# Side-chain preferences at a nanobody interface with ScpB

A phenylalanine on a helix of the target, surrounded by framework and CDR2 side chains of the binder, is the landmark of this site. The target is the SMC-Scp complex subunit ScpB from a Chloroflexota bacterium, and the binder is a 115-residue nanobody (VHH). All structures and binding outcomes here are computed predictions, and none is an experimental measurement.

Target sequence: MTDHGGAADVGAFLEALLFIAERPLTSAEIAELADVTRVRAEAALAALAERLQEEERGIRLQRHEDAWQLVTAPEVGARLAAYAAREEARLSTAALEALAVVAYRQPCTRGDVERVRGVDSDYVIRSLLHRRLVAETGRRDTPGRPVLFGTTFTFLERFGLTSLDDLPPLSSDAAQLTALTAMPGPAAGGADLADGE

Starting binder sequence: QVQLQESGGGLVQAGGSLRLSCAVSGITVSRALAYWYRQAPGKQRELVAIIQIRGVAEYADSAKGRFTISRDNTKNTVYLQMDNLKPEDTAVYYCNARDQGDAYWGQGTQVTVSS

In silico complex, binder last:
């Protein structure tokens, strides 16, 4: 099957190409990949952009400088932002486990968290830092000077605690790992979808 | 043996200031998380301030702008400077430190703010 058709044939290929692309593509790059002239590529891109707009699609084709990319429609942007914020507010089981280890063993290192959890914890700790549920409190004075972590006021507020003493006095690794997932109620569960409906 | 001993409490008029001290022995305060809590009569003990190992401070909303937590690593001592005190600040104030998962408490010092 060869591409000898008009803008419609090229348009389908360009739509697919832009969908899988990991960055904006220039008209020249697109023409080369589609094996057409730049003039034909630009005509097909303009036709695609117009069609997506006219059909009020959730995806649009945007040109910025000499580069093209698929973007979400402005009309749905607020709803997508609310979805993204809700997903960001929800804590995964892995995040709750890591947070519990910090809460019980603080000040502790990433290695301390990994030792208790048995799995790599770099990503979940970065997530907890971003959410301000834990903070870098300093460095341990040992070779490598690893970062130490502790919980924050945001942690106490998120779980409805006035003091770290409100946490159950658990000594075993297994009990500590599930302490925050076992807590009842919206404030204690940490899975609360707090905003943006 | 780890010991935390608070001092500096007392009676003060509203709008006044006090500086609380927590002398620490048995652990190195520069390697610990340090806290000030308070407990008013009939209420739960609540966190007032945190000083992290590297010296960054955090405060309860009721304390922001009025209280300052600090420490002196050469004296192994944690402080709470309390300014513009209000009657609702009346409580027993406790120093707390956490080192390697263990928590240590002082005996508390009474702060009374009269109107």
């Amino acid at each position: 099957m060869t591409d000898h058709g008009g803008a419609a044939d090229v348009g389908a290929f360009l739509e697919a190409l832009l969908f899988i692309a990991e960055r904006p593509l220039t008209s020249a790059e697109i023409a080369e990949l589609a094996d057409v002239t730049r003039v034909r590529a630009e005509a097909a891109l303009a036709a695609l952009a117009e069609r997506l707009q006219e059909e009020e699609r959730g995806i649009r084709l945007q040109r910025h400088e000499d580069a093209w990319q698929l973007v979400t429609a402005p009309e749905v942007g607020a709803r997508l932002a609310a979805y993204a914020a809700r997903e960001e507010a929800r804590l995964s089981t892995a995040a709750l486990e890591a947070l519990a280890v910090v809460a019980y063993r603080q000040p502790c290192t990433r290695g301390d968290v990994e030792r208790v959890r048995g799995v790599d914890s770099d990503y979940v700790i970065r997530s907890l830092l971003h959410r301000r549920l834990v903070a870098e409190t300093g460095r341990r004075d040992t070779p490598g000077r690893p970062v130490l972590f502790g919980t924050t006021f945001t942690f106490l507020e998120r779980f409805g605690l006035t003091s770290l003493d409100d946490l159950p006095p658990l000594s075993s690794d297994a009990a500590q790992l599930t302490a925050l997932t076992a807590m009842p109620g919206p404030a204690a569960g940490g899975a609360d979808l707090a905003d943006g409906e | 043996q780890v010991q935390l001993q608070e001092s500096g409490g007392g009676l003060v008029q509203a709008g006044g200031s006090l500086r609380l001290s927590c002398a620490v022995s048995g652990i190195t305060v520069s390697r610990a998380l340090a806290y000030w809590y308070r407990q008013a009569p009939g209420k739960q003990r609540e966190l007032v301030a945190i000083i992290q190992i590297r010296g960054v401070a955090e405060y309860a909303d009721s304390a922001k702008g009025r209280f300052t937590i600090s420490r002196d690593n050469t004296k192994n001592t944690v402080y709470l400077q309390m300014d513009n005190l209000k009657p609702e600040d009346t409580a027993v104030y406790y120093c707390n430190a956490r080192d390697q998962g263990d928590a240590y408490w002082g005996q508390g010092t009474q702060v009374t703010v009269s109107s």

Residues are numbered sequentially along each chain, without an antibody numbering scheme. Each step makes a mutation in the binder and compares the variant with the parent, meaning the best design up to that point.

In the starting model, binder L47, I50, E58 and A60 surround that phenylalanine, target F153. Binder Y35, Y37, R45, R98 and W105 meet the target segment from T162 to D165, while CDR2 forms backbone hydrogen bonds with a target strand at T137.

## The L164 contact and the T137 strand

Step 1 makes Y35->H, replacing a tyrosine that rests against target L164. This CDR1 mutation in the binder is predicted to weaken binding, and the parent is retained. The variant cannot be placed reliably on the target, so its contacts are unknown. A smaller, more polar ring may be a poorer partner for the leucine side chain.

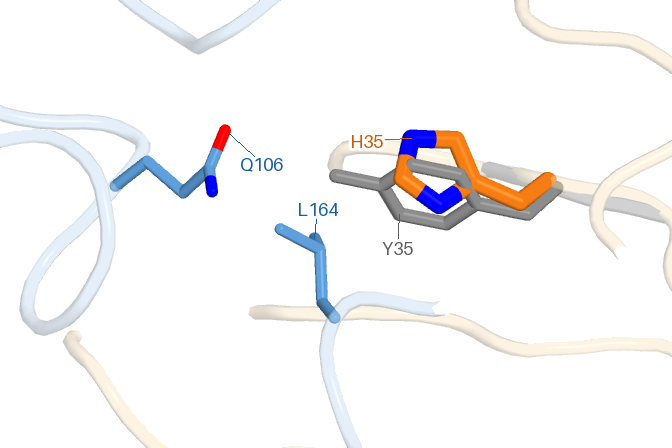
Y35->H laid onto the parent's pose, with the old side chain in gray, the new one in orange, and target Q106 and L164 in blue. Throughout, dashed lines are the polar contacts of just the one model drawn; the discussion ignores those that don't recur across predictions.

Step 2 makes R54->N in CDR2, where the arginine lies against target T137 and shares a backbone hydrogen bond with it. Following this mutation, the binder is predicted to bind far more strongly, and the variant becomes the parent.

The asparagine keeps both interactions and also contacts target G138. Elsewhere, binder I53 loses its packing against target T137 and L148, and binder E58 loses its hydrogen bond to the backbone of target F153. A short, neutral side chain may fit beside the strand more easily than a long, charged one, although the contacts alone do not explain so large a gain.

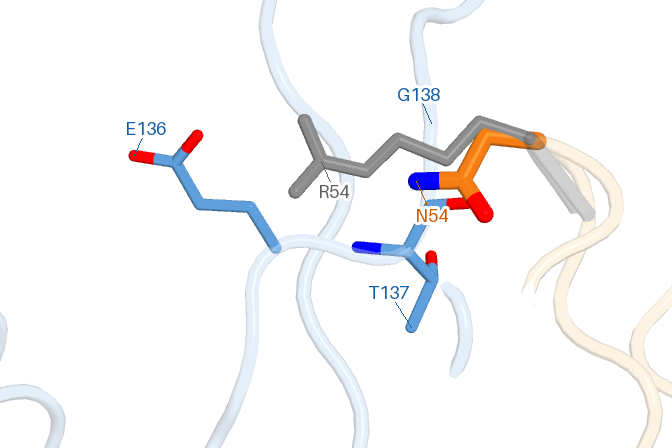
R54->N beside target E136, T137 and G138.

Step 3 makes Q52->Y, at a CDR2 glutamine that contacts target T137. This mutation within the binding region favors binding in the prediction, so the parent now carries R54->N/Q52->Y. The tyrosine spans target A135 as well as T137, and the hydrogen bond from binder E58 to the target F153 backbone returns. A flat, rigid ring probably covers these small strand side chains better than a flexible amide does.

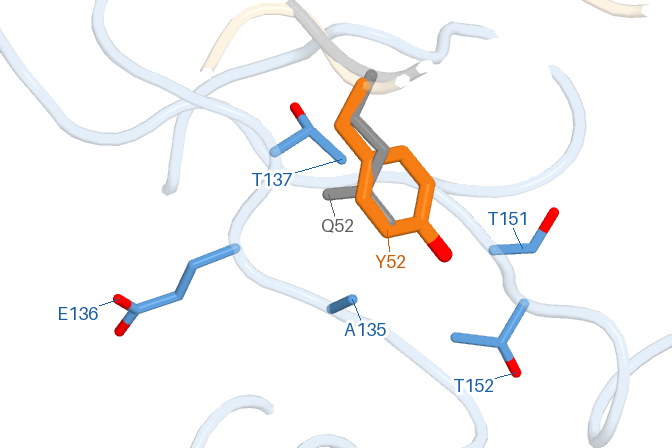
Q52->Y with target A135, E136, T137, T151 and T152.

Step 4 makes Y52->F, removing the hydroxyl from the ring that lies over target A135 and T137. When it is introduced into the parent, predicted binding is essentially unchanged, and tyrosine stays. Phenylalanine keeps both contacts, while binder N54 gains a hydrogen bond to the backbone of target E136 and binder E58 meets target T152. The hydroxyl thus seems dispensable, which points to the ring as the useful feature.

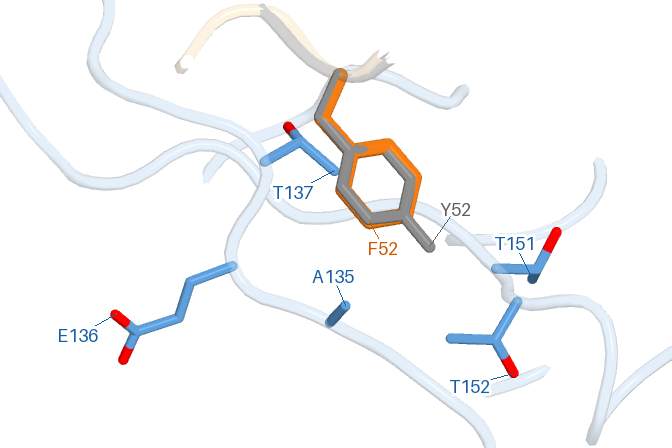
Y52->F with target A135, E136, T137, T151 and T152.

## CDR3 and CDR1 around P107 and L164

Step 5 makes D99->E, lengthening an acidic CDR3 residue that only grazes target P107. Swapped into the parent, the change does not alter modelled binding and is not kept. Glutamate makes the same marginal contact, so the extra methylene apparently brings no new partner within reach.

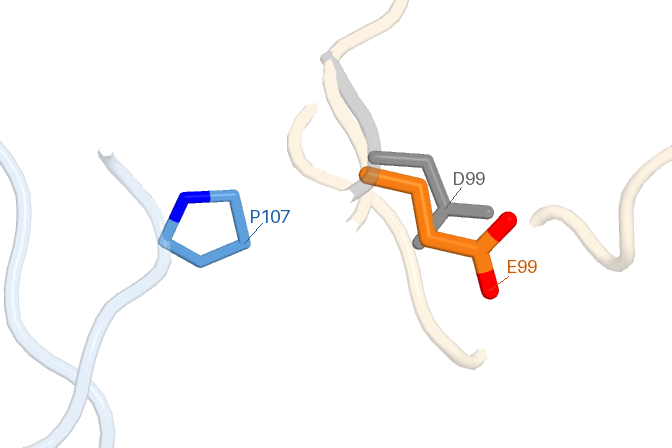
D99->E near target P107.

Step 6 makes R98->V, at a CDR3 arginine that leans on target L164. With this mutation, the binder appears in the model to bind far less tightly, and arginine is retained.

Valine contacts target Q106 instead of L164. Binder Y35 also loses target L164, and binder R45 and L47 lose their backbone hydrogen bonds with target T162, which binder Q44 now touches. The long aliphatic stem of arginine plausibly helps to cover the leucine, and a short, branched replacement seems to unsettle the neighboring framework contacts as well.

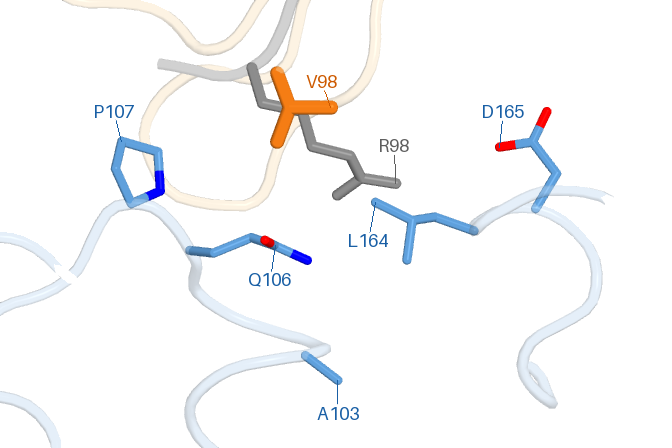
R98->V among target A103, Q106, P107, L164 and D165.

Step 7 makes Y35->L, exchanging the ring that meets target L164 for an aliphatic side chain. This CDR1 mutation is predicted to weaken binding greatly, and the parent stands. The new leucine makes only glancing contact with target L164. Hydrophobicity alone therefore seems insufficient, and together with the histidine variant this suggests that the position needs the reach and broad face of tyrosine.

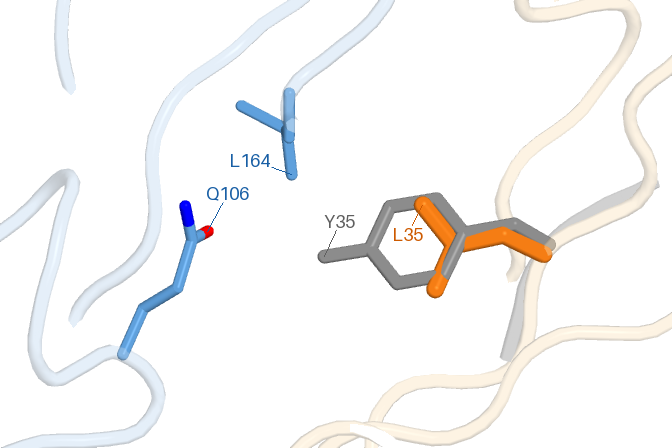
Y35->L beside target Q106 and L164.

Step 8 makes L33->I, at a CDR1 leucine that sits against target Q106, P107 and T137. Following the mutation, the binder is expected to bind about as strongly as before, so leucine remains. Isoleucine keeps P107 and T137 but gives up target Q106, which binder R98 now contacts, and binder N54 bonds to the target E136 backbone. The space apparently accepts either branching pattern at this size.

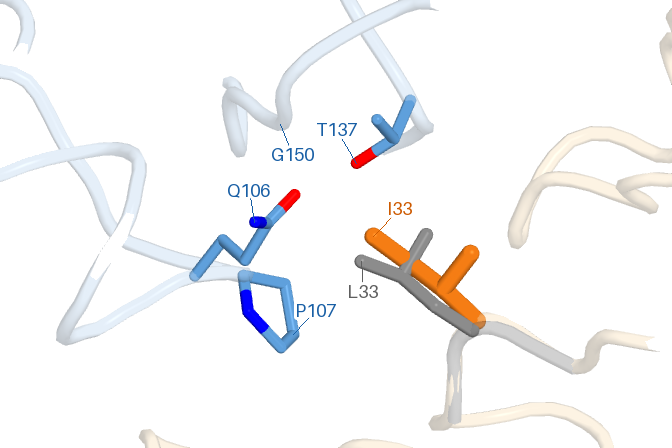
L33->I with target Q106, P107, T137 and G150.

Step 9 makes L33->T, placing a smaller, polar residue where leucine meets target Q106, P107 and T137. The mutation has a neutral influence on computed binding and is not carried forward. Threonine merely brushes target P107, while binder Y52 and N54 gain hydrogen bonds to the backbones of target T151 and E136, respectively. Either these bonds offset the lost packing, or that packing contributes little to begin with.

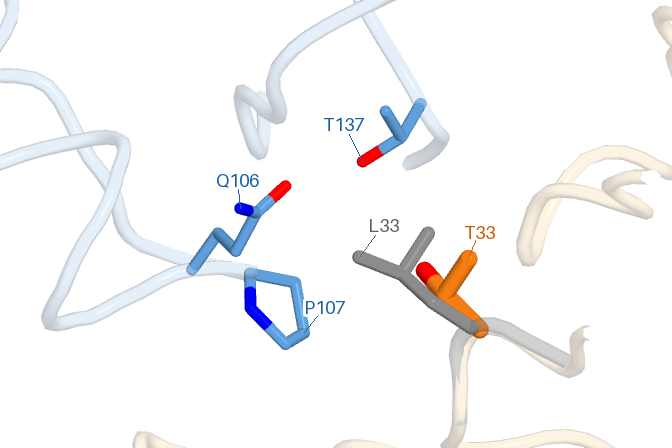
L33->T with target Q106, P107 and T137.

Step 10 makes G101->L, at a CDR3 glycine that skims the target from Y104 to P107. When leucine is introduced, predicted binding is left essentially as it was, and the parent keeps glycine. The new side chain makes only faint contact with target Y104 and R105, and binder Q100 gains a backbone-to-backbone hydrogen bond with target Q106. The added hydrophobic surface probably remains too exposed to help.

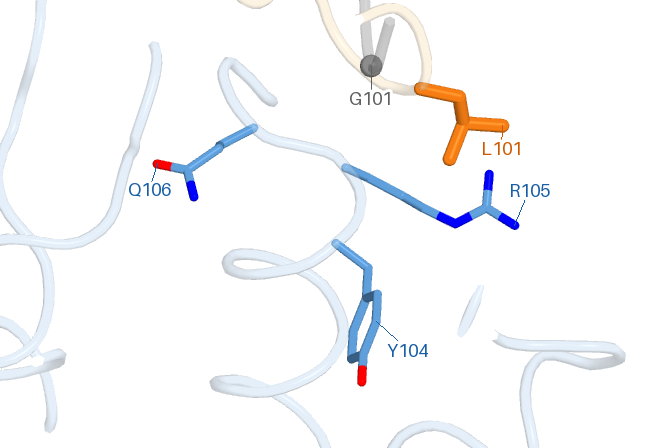
G101->L near target Y104, R105 and Q106.

## CDR2 and CDR1 along the target strands

Step 11 makes Y52->H, putting a smaller ring in place of the tyrosine over target A135 and T137. Swapped into the parent, histidine does not appreciably alter predicted binding, and tyrosine is retained.

Histidine loses target A135 but stays against T137 and forms a hydrogen bond with it. Binder I53 gains packing and a backbone hydrogen bond at the same threonine, and binder N54 bonds to the target E136 backbone. These interactions may compensate for the reduced coverage. Tyrosine, phenylalanine and histidine all place a ring against target T137, which is probably what distinguishes them from glutamine.

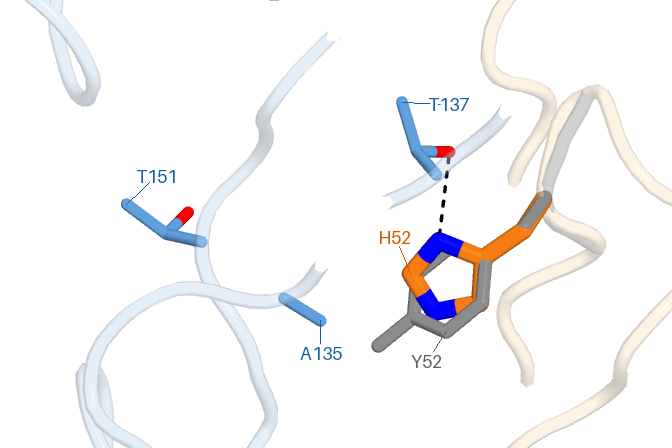
Y52->H with target A135, T137 and T151, the parent binder being laid onto the variant's pose.

Step 12 makes L33->Y, introducing an aromatic ring where leucine contacts target Q106, P107 and T137. With this mutation, the modelled binder appears to bind much less tightly, and leucine stays.

Tyrosine keeps those contacts, extends to target F149 and G150, and forms hydrogen bonds with target T137 and the F149 backbone. Binder Y52 loses target A135 while bonding to the target T151 backbone, and binder N54 bonds to that of target E136. The richer set of contacts does not explain the loss. Since leucine, isoleucine and threonine are all tolerated, one plausible reading is that the ring crowds a space of limited size.

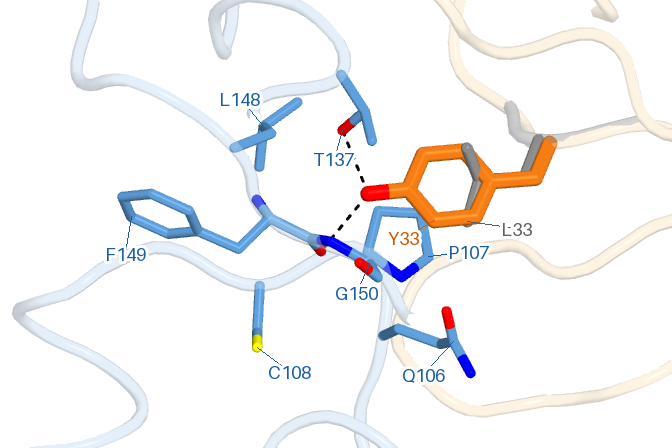
L33->Y among target Q106, P107, C108, T137, L148, F149 and G150.

Step 13 makes A57->P, at an alanine with no persistent contact to the target. This CDR2 mutation is predicted to leave binding as it is, and it is not adopted. Proline also stays clear of the target, although binder I53 regains its contact with target L148. The backbone here seems to tolerate the constraint of proline without profiting from it.

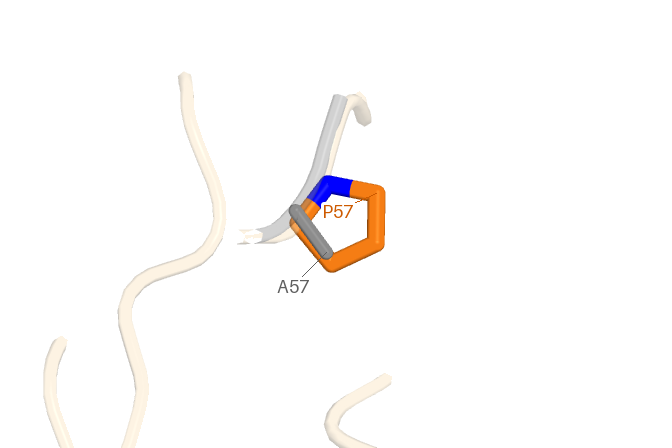
A57->P in the binder, with no target residue near enough to be drawn.

## The CDR3 loop and the edge of the F153 patch

Step 14 makes D99->M, removing the charge from the CDR3 residue that lightly touches target P107. Following the mutation, the binder is computed to bind about as strongly as before, and aspartate remains. Methionine is just as peripheral to P107. With aspartate, glutamate and methionine all comparable, neither charge nor hydrophobicity seems to matter much here.

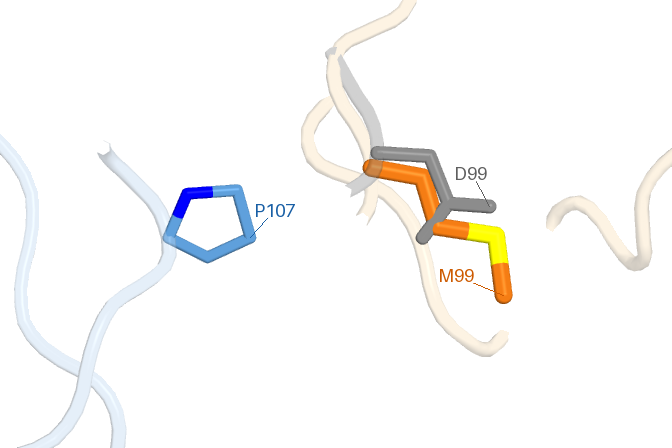
D99->M near target P107.

Step 15 makes Q100->E, adding a negative charge at a CDR3 position on the fringe of target P107. The mutation has a neutral influence on predicted binding, and the parent is unchanged. Glutamate makes slight contact with target P107 and R140, and binder N54 bonds to the target E136 backbone. No salt bridge with the arginine appears, and a loose, probably solvated pairing of charges would be expected to add little.

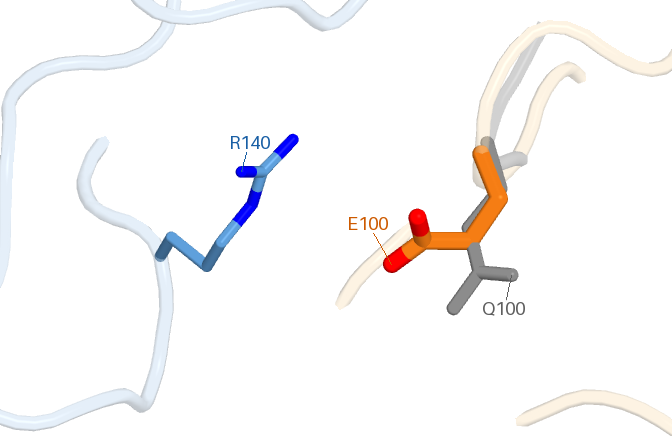
Q100->E near target R140.

Step 16 makes Y59->F, at a CDR2 tyrosine that only just reaches target F153. When it is introduced into the parent, modelled binding is essentially unchanged, so tyrosine is kept. The new ring remains at the margin of F153, suggesting that the hydroxyl has no important role at the interface.

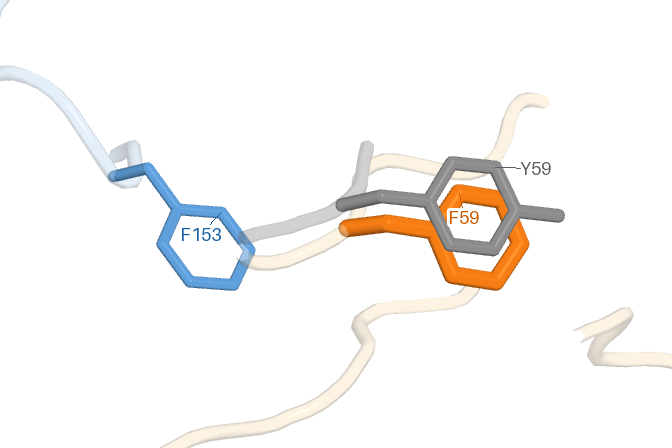
Y59->F beside target F153.

Step 17 makes G101->A, adding a methyl group where the binder passes lightly over target Y104, R105, Q106 and P107. Swapped into the parent, the change does not alter expected binding and is not retained. Alanine grazes only target Y104, and binder Q100 forms the backbone hydrogen bond with target Q106 also seen with leucine. Glycine therefore seems unnecessary here, though neither replacement offers an advantage.

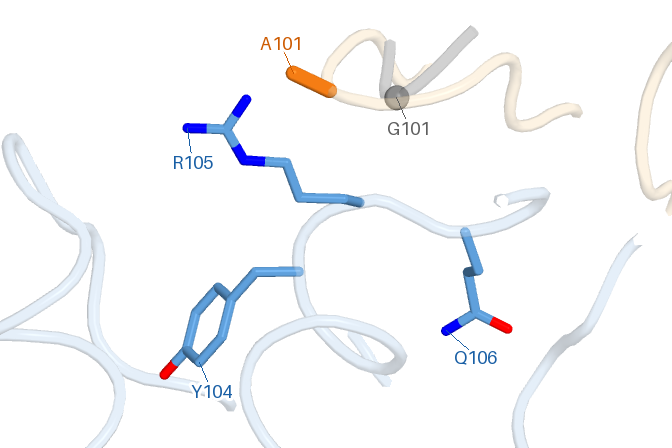
G101->A near target Y104, R105 and Q106.

Step 18 makes R98->Y, substituting an aromatic ring for the arginine that rests on target L164. With this mutation, the binder is predicted to bind far less tightly, and the parent stands. No reliable arrangement of the complex emerges, so contacts cannot account for the result. Taken with valine, it suggests that the length, flexibility or charge of arginine matters, without separating these properties.

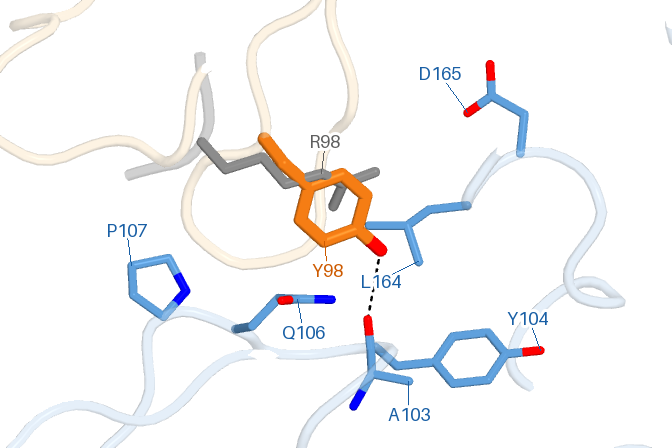
R98->Y with target A103, Y104, Q106, P107, L164 and D165.

## The interface as a whole

The best design of the series carries R54->N/Q52->Y. It is predicted to bind far more strongly than the starting design, and its interface is modelled with confidence.

Final binder sequence: QVQLQESGGGLVQAGGSLRLSCAVSGITVSRALAYWYRQAPGKQRELVAIIYINGVAEYADSAKGRFTISRDNTKNTVYLQMDNLKPEDTAVYYCNARDQGDAYWGQGTQVTVSS

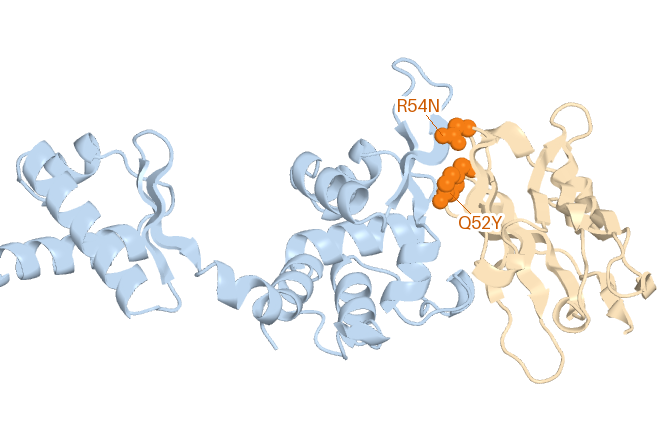
The whole final complex, with the target in pale blue, the binder in pale orange, and the side chains introduced by R54->N/Q52->Y as orange spheres.

Along the target strand at T137, the predictions favor backbone pairing through binder positions 53 and 54, with asparagine preferred to arginine at 54. They also favor a ring at binder position 52, where tyrosine, phenylalanine and histidine serve about equally. At target L164, they favor the large aromatic side chain of binder Y35 together with the long side chain of binder R98.

Binder L47, I50, E58 and A60 enclose target F153, and binder Y37, R45, L47 and W105 hold the target segment from T162 to D165, with a salt bridge between binder R45 and target D165. These positions are not varied, so their preferences remain untested, as does the effect of binder D61 lying near the like charge of target E157.

The substitutions tried at binder positions 57, 59 and 99 to 101, which have little or no target contact, leave predicted binding about the same. Binder position 33 accepts a small or medium side chain, whether leucine, isoleucine or threonine. The predictions argue against enlarging it to tyrosine, shortening binder Y35 to histidine or leucine, or replacing binder R98 with valine or tyrosine.